An isoleucine flanked by two acidic residues lay at the centre of this site, on a β-strand of an organic solvent tolerance-like N-terminal domain-containing protein from Gammaproteobacteria. An 86-residue minibinder was altered stepwise against it. Every structure and binding effect was computed rather than measured.

Target sequence: MLYRLFFLLLPFFVFSQEYEIKSSSVEIDTDSNKLIYTGDVVFSSDDVTFEADRLVILQENEEFIAVGTPIKLTYIENGETILGVSSNLKMISGIIELYNDAQLIRSDTKIISESIKINLNND

Starting binder: EEEKKEKFPLPLKIKYNGKTINAILRLDEDGNLSLDIDESDKDSAEDIAQKVLTRFGPHLPRFRIEDIKLLFKYNEDKNRWSVSVQ

A model of the two together, with the target as the first chain:
């Protein structure tokens, strides 16, 4: 009983968002509390993968800000792979916003909008 | 396998008090992270390592907040600091 409850707490912490980022260069700005990834940026997590030209992480609120020509994003929803495309991306607290020429593409539908929000915390 | 090799050693540029300081993030065979900081002043190197690893650690590969324990070594031959994460 006690070990089972302890393990439940441990898996919860271990399952907090893990990701990796590849790029041509990385800068850590300790004066403005930013990480800056530049050049062929690829963000990868269990939930989402995206490509960009530049990615900035604001450490204080863990906000991700990306630009690309275009940004290409993929994520899984109900076992279906969904493609997103835009010029800009913002991500905070599991909510992704694609904006400036945003498109979301499923196998049989396409959504085109100035802005599209994806909530990774919902189904 | 190619993903692991591309990640390390990872050259970093660290902006600190208006200066750009070069550093290298390394991963040893046992999975331990270390940060080689091109800075000879002990107080500056310690402050840089504390800020980089404690503030930005969650965004670095193979780093977890509960694992922040820093071991500092001075390399007299290279006149720079090396910081290991335990």
């Amino acid at each position: 009983m006690l070990y089972r409850l302890f393990f439940l707490l441990l898996p919860f912490f271990v399952f907090s968002q893990e990701y990796e980022i590849k790029s041509s260069s990385v800068e850590i700005d300790t004066d403005s509390n930013k990480l800056i990834y530049t050049g062929d940026v690829v963000f990868s997590s269990d939930d989402v993968t995206f490509e960009a030209d530049r990615l900035v992480i604001l450490q204080e609120n863990e906000e991700f800000i990306a630009v690309g020509t275009p940004i290409k994003l993929t994520y899984i929803e109900n076992g279906e792979t969904i493609l997103g495309v835009s010029s800009n991306l913002k991500m905070i607290s599991g909510i992704i916003e694609l904006y400036n020429d945003a498109q979301l593409i499923r196998s049989d539908t396409k959504i085109i909008s100035e802005s599209i929000k994806i909530n990774l915390n919902n189904d | 396998e190619e993903e692991k090799k591309e990640k390390f050693p990872l050259p970093l540029k660290i902006k600190y008090n208006g200066k750009t300081i070069n550093a290298i993030l390394r991963l040893d065979e046992d999975g331990n992270l270390s940060l080689d900081i091109d800075e000879s002043d002990k107080d500056s190197a310690e402050d840089i390592a504390q800020k980089v690893l404690t503030r930005f650690g969650p965004h670095l590969p193979r780093f977890r907040i509960e694992d922040i324990k820093l071991l500092f070594k001075y390399n007299e031959d290279k006149n720079r600091w090396s910081v290991s994460v335990q």

In the starting model, the binder's first strand paired with the target backbone from Val26 to Thr30, while its second helix lay against target Ile28, Leu35 and Ile57. Each step changed the parent sequence, meaning the best binder so far.

The first step, L10A+F56Y+E66G, replaced Leu10, which grazed target Val26, Phe56, which packed against target Ile28, Leu35 and their neighbours, and Glu66, which had no stable contact. The result was a steep decline in predicted binding. No reliable complex emerged, so contacts could not identify the cause.

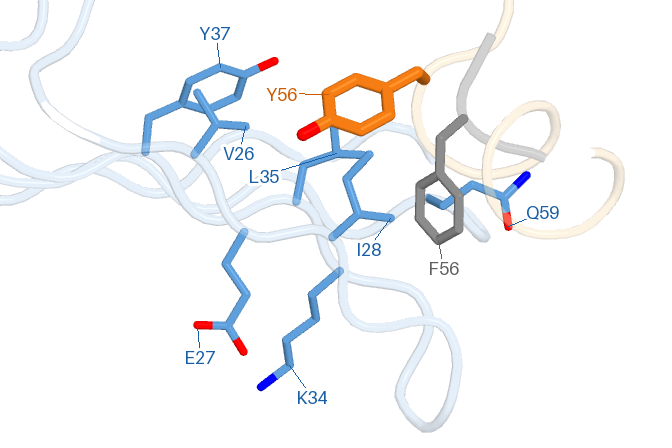
F56Y overlaid on the parent's pose near target Ile28 and Leu35, with the old side chain gray, the new one orange and target residues blue. Throughout, dashed lines are the polar contacts of just the one model drawn; some don't hold up in repeat predictions, and the text doesn't count them.

E1D+H59Y altered a free terminus and His59, which hydrogen-bonded to target Tyr19 and lay against Leu35, Ile57 and Glu62. Carrying these changes, the binder was predicted to bind better, and it became the parent sequence. In a shifted pose, Tyr59 packed on target Tyr19, Leu35 and Ile57 and hydrogen-bonded to Glu62. Its larger ring and hydroxyl probably suited this hydrophobic patch with an acidic rim.

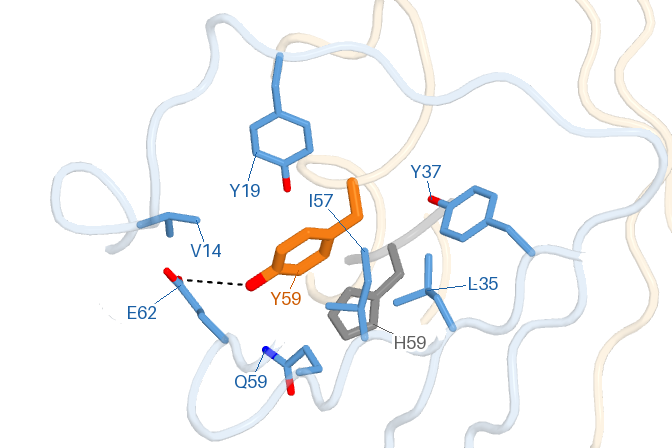
H59Y among target Tyr19, Leu35, Ile57 and Glu62.

K13P+T54L replaced Lys13, whose backbone paired with target Val26 and Ile28, and the noncontacting Thr54. Together they greatly weakened the modelled interaction. The pose moved and the bond to Val26 disappeared. Proline lacks an amide hydrogen, which probably interrupted the strand pairing.

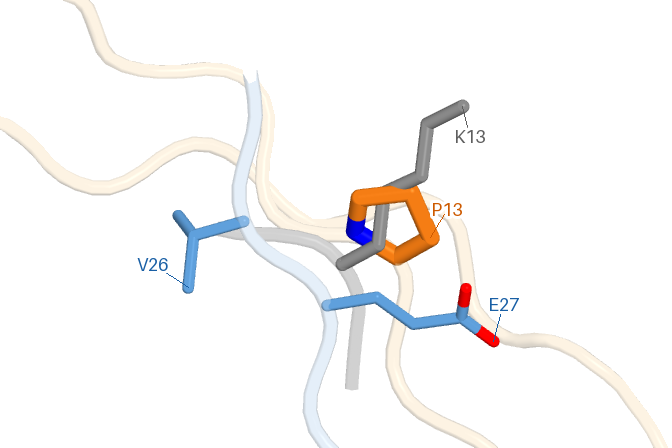
K13P beside target Val26 and Glu27.

Q50I+T54A+I65A+E66K involved only residues without lasting target contacts. With these changes, the predicted interaction was severely undermined. The new residues made no contacts either, and although binder Glu6 lost its salt bridge to target Lys22, the interface did not explain so large a decline.

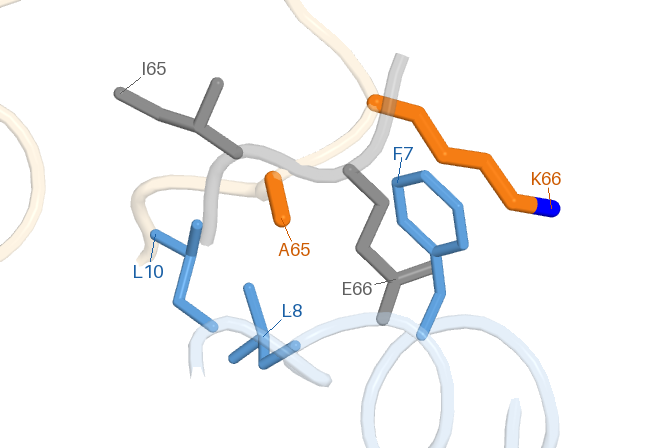
I65A and E66K, with the old binder overlaid on the new pose, and target Phe7, Leu8 and Leu10.

E6A+F56M removed that salt-bridging glutamate and the broadly packed Phe56 ring. Against the parent sequence, the variant lost heavily on predicted binding. In a shifted pose, Ala6 merely packed on target Lys22, and Met56 retained only target Ile28. A flexible chain probably covered this surface less well than a ring, though the lost charge may also have mattered.

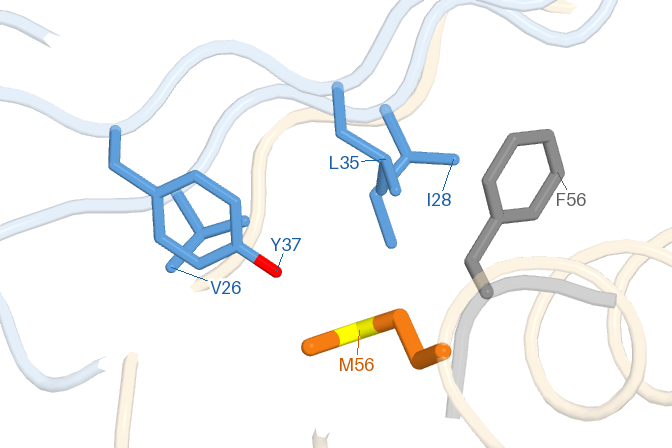
F56M, with the old binder overlaid on the new pose, near target Ile28 and Leu35.

I14E+K15Q+E66I+K73S altered Ile14, which brushed target Ile28 and Thr30, Lys15, whose backbone paired with both, and two noncontacting residues. Introducing them brought a sharp fall in predicted binding, with no dependable pose. Glu14 may have been unwelcome beside hydrophobic Ile28, but its effect was not isolated.

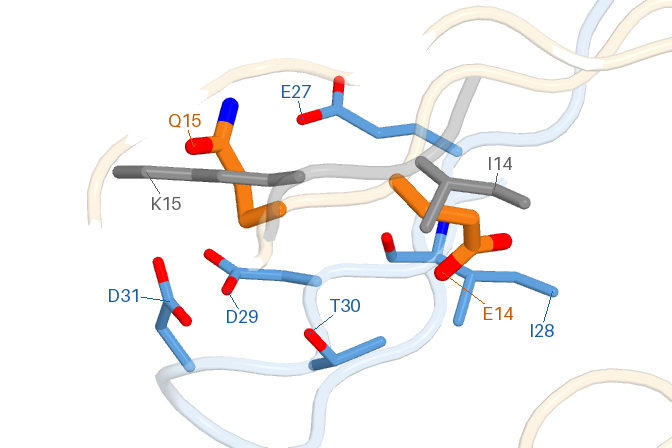
I14E and K15Q overlaid on the parent's pose, along target Glu27 to Asp31.

K69E+F72N changed the binder's fourth strand, where Lys69 had no partner and Phe72 only grazed target Arg4. This variant was expected to bind worse than the parent sequence. Neither new residue engaged the target, but the pose shifted and binder Tyr59 left target Tyr19. Losing the phenylalanine may have disturbed the binder's own packing.

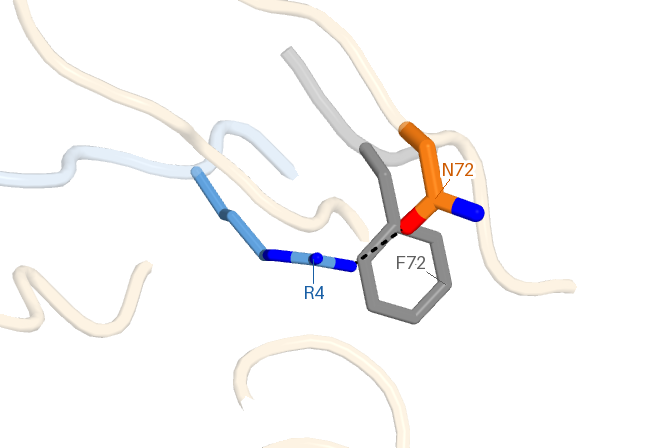
F72N, with the old binder overlaid on the new pose, and target Arg4.

K13H+K42R+P61E+F72Y replaced the strand-pairing Lys13, the noncontacting Lys42, and Pro61 and Phe72, which lightly touched target Ile21 and Arg4, respectively. The set markedly weakened the computed interaction. His13 preserved the pairing, while both light contacts and the Glu6 salt bridge vanished. Glu61 added negative charge near an acidic surface, a possible but unproven cause.

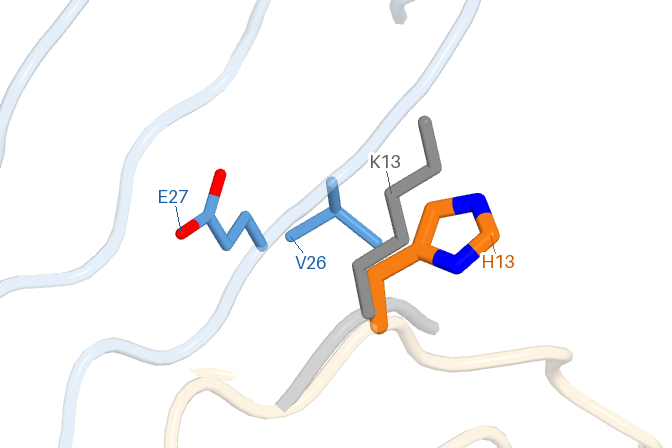
K13H beside target Val26 and Glu27.

T54N+Y59H altered the noncontacting Thr54 and removed the tyrosine that packed on target Tyr19, Leu35 and Ile57. As a result, the modelled interaction was undermined. His59 shifted toward target Gln59, hydrogen-bonding to it but giving up Tyr19 and Ile57. This reversal supported the inference that the larger ring fitted better.

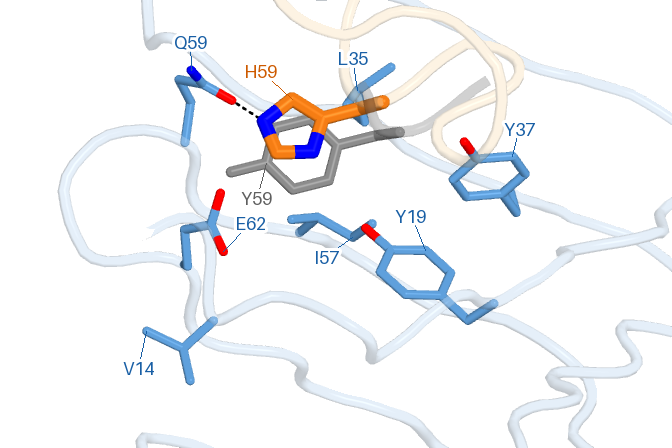
Y59H among target Tyr19, Leu35, Ile57 and Gln59.

G18R+L70I replaced Gly18, whose backbone bonded to target Asp31, and the noncontacting Leu70. Against the parent sequence, the pair lost on predicted binding. Arg18 kept the bond, and binder Lys15 gained a salt bridge to target Glu27, but Tyr59 lost its hydrogen bond to target Glu62. The loop may have needed glycine's flexibility.

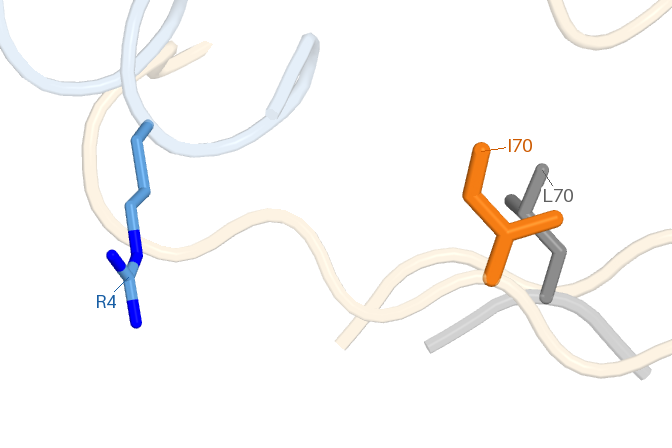
L70I with target Arg4.

K7L+L53F+S84K changed Lys7, which formed a salt bridge with target Glu20, and two noncontacting residues. What followed was an improvement in predicted binding, and all three changes were carried forward. Leu7 packed on target Lys22, while the salt bridges from binder positions 6 and 7 disappeared. Packing against lysine's aliphatic stem may have compensated, or Phe53 may have steadied its helix.

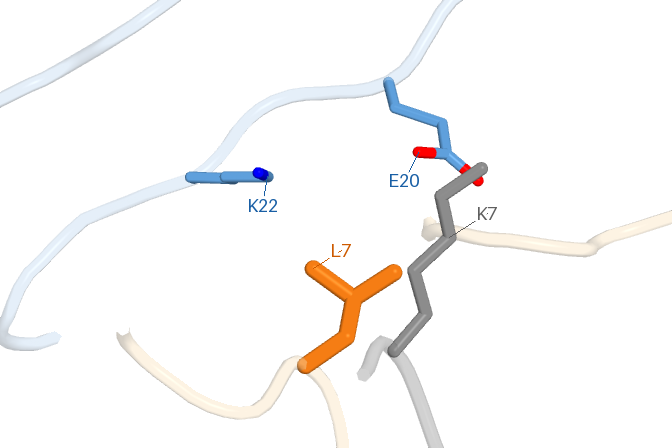
K7L near target Glu20 and Lys22.

P9R+F56Y altered a noncontacting loop proline and the ring lying on target Ile28 and Leu35. With both, the binder was predicted to bind far worse. Tyr56 kept most of the packing and hydrogen-bonded to target Asn33, but binder Val52 lost target Ile28. Either the added hydroxyl or a loosened loop could have been responsible.

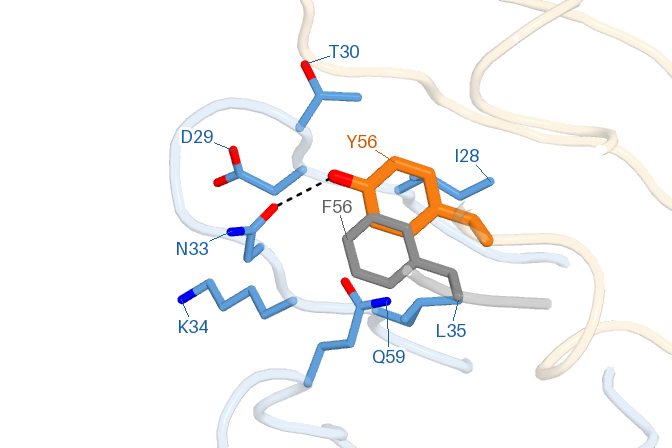
F56Y among target Ile28, Asn33 and Leu35.

L7K+K13P+Y16E+R55L replaced Leu7, which packed on target Lys22, the strand-pairing Lys13, Tyr16, which skimmed target Thr30 and Asp31, and Arg55, which hydrogen-bonded to target Asn33. The combination greatly weakened the predicted interaction. Glu16 bonded to Thr30 in a shifted pose, but the Lys22 contact and the Asn33 bond were lost. Pro13 again broke the pairing with target Val26, a likely contributor.

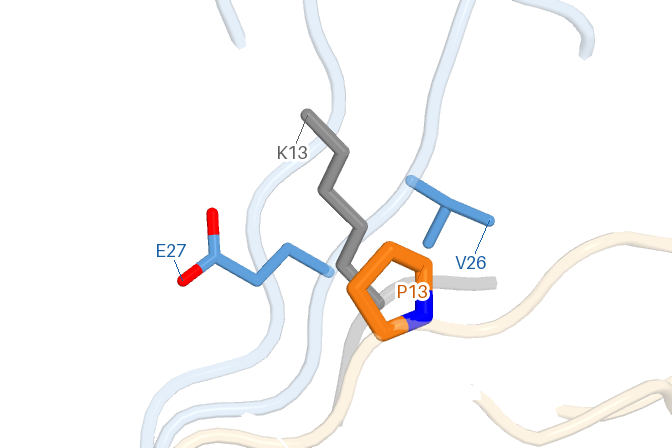
K13P next to target Val26 and Glu27.

K15I+R55V+D67A changed the backbone-paired Lys15, the hydrogen-bonding Arg55 and the noncontacting Asp67. Owing to these changes, the computed interaction was badly undermined. Ile15 maintained the pairing, whereas Val55 could not bond to target Asn33. Losing that bond, or the positive charge near target Glu27 and Asp29, may have been costly.

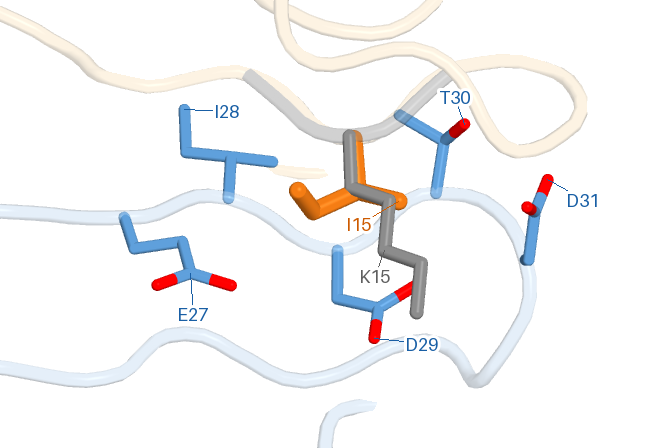
K15I along target Glu27 to Asp31.

K13Y+S44L+F56Y+I65A replaced Lys13, which lay against target Glu27, Phe56, which covered target Ile28 and Leu35, and two noncontacting residues. This variant won on predicted binding and became the parent sequence. The pose shifted, and Tyr13 kept the backbone pairing while packing on target Ser25 and Glu27. Tyr56 hydrogen-bonded to target Asn33, binder Pro11 paired with target Val26, and the Glu6 salt bridge returned. Since F56Y and I65A had also appeared in losing variants, broader strand coverage by Tyr13 was a plausible explanation.

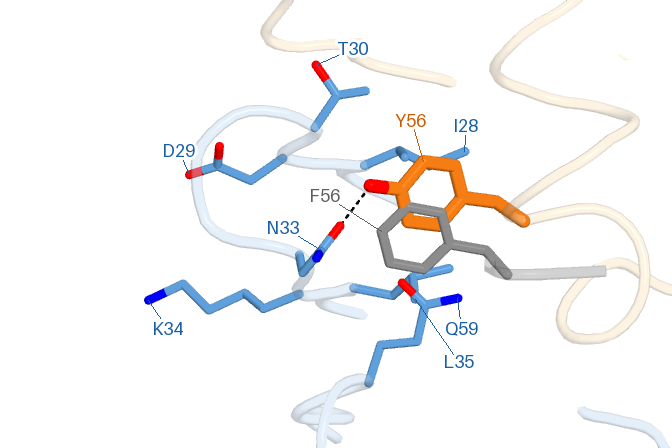
F56Y with target Ile28, Thr30, Asn33 and Leu35.

F8M+Y13K altered the noncontacting Phe8 and removed the ring spanning target Ser25 and Glu27. The outcome was a decline in predicted binding. Lys13 retained the pairing and Glu27 but lost Ser25, consistent with a benefit from tyrosine, although F8M was not tested separately.

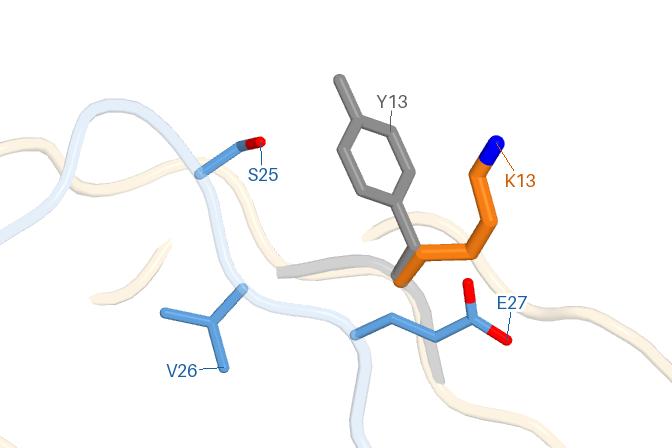
Y13K beside target Ser25, Val26 and Glu27.

The best design therefore carried E1D+K7L+K13Y+S44L+L53F+F56Y+H59Y+I65A+S84K. Its modelled interface was confident, and it was predicted to bind far better than the starting binder.

Final binder: DEEKKELFPLPLYIKYNGKTINAILRLDEDGNLSLDIDESDKDLAEDIAQKVFTRYGPYLPRFRAEDIKLLFKYNEDKNRWSVKVQ

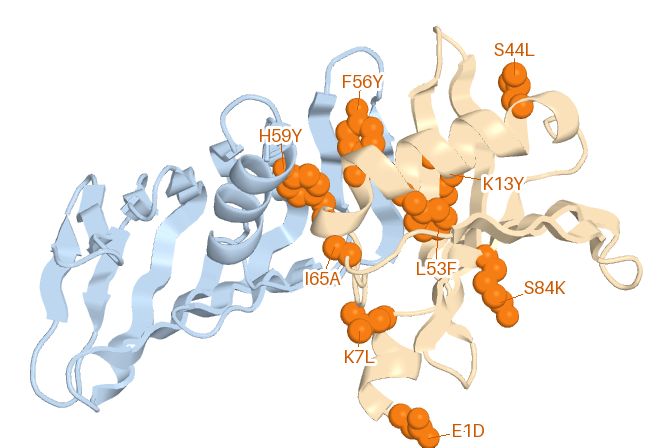
The final complex, with the target pale blue, the binder pale orange and side chains differing from the start as orange spheres.

The predictions favored an unbroken binder strand paired with target Val26, Ile28 and Thr30, with tyrosine at binder position 13 covering target Ser25 and Glu27. On the helix, they favored an aromatic ring at 56 over target Ile28 and Leu35, and tyrosine at 59 to pack on target Leu35 and Ile57 and bond to Glu62. The best design also retained Arg55 for target Asn33, Lys15 beside target Asp29 and Gly18 by target Asp31, while Glu6 and Leu7 met target Lys22.

Proline at binder position 13, glutamate at 14, methionine at 56, a return to histidine at 59 and aliphatic replacements for Arg55 all accompanied weaker predicted binding, though always alongside other changes. Positions away from the interface also called for care, since changing only those could sharply reduce predicted binding.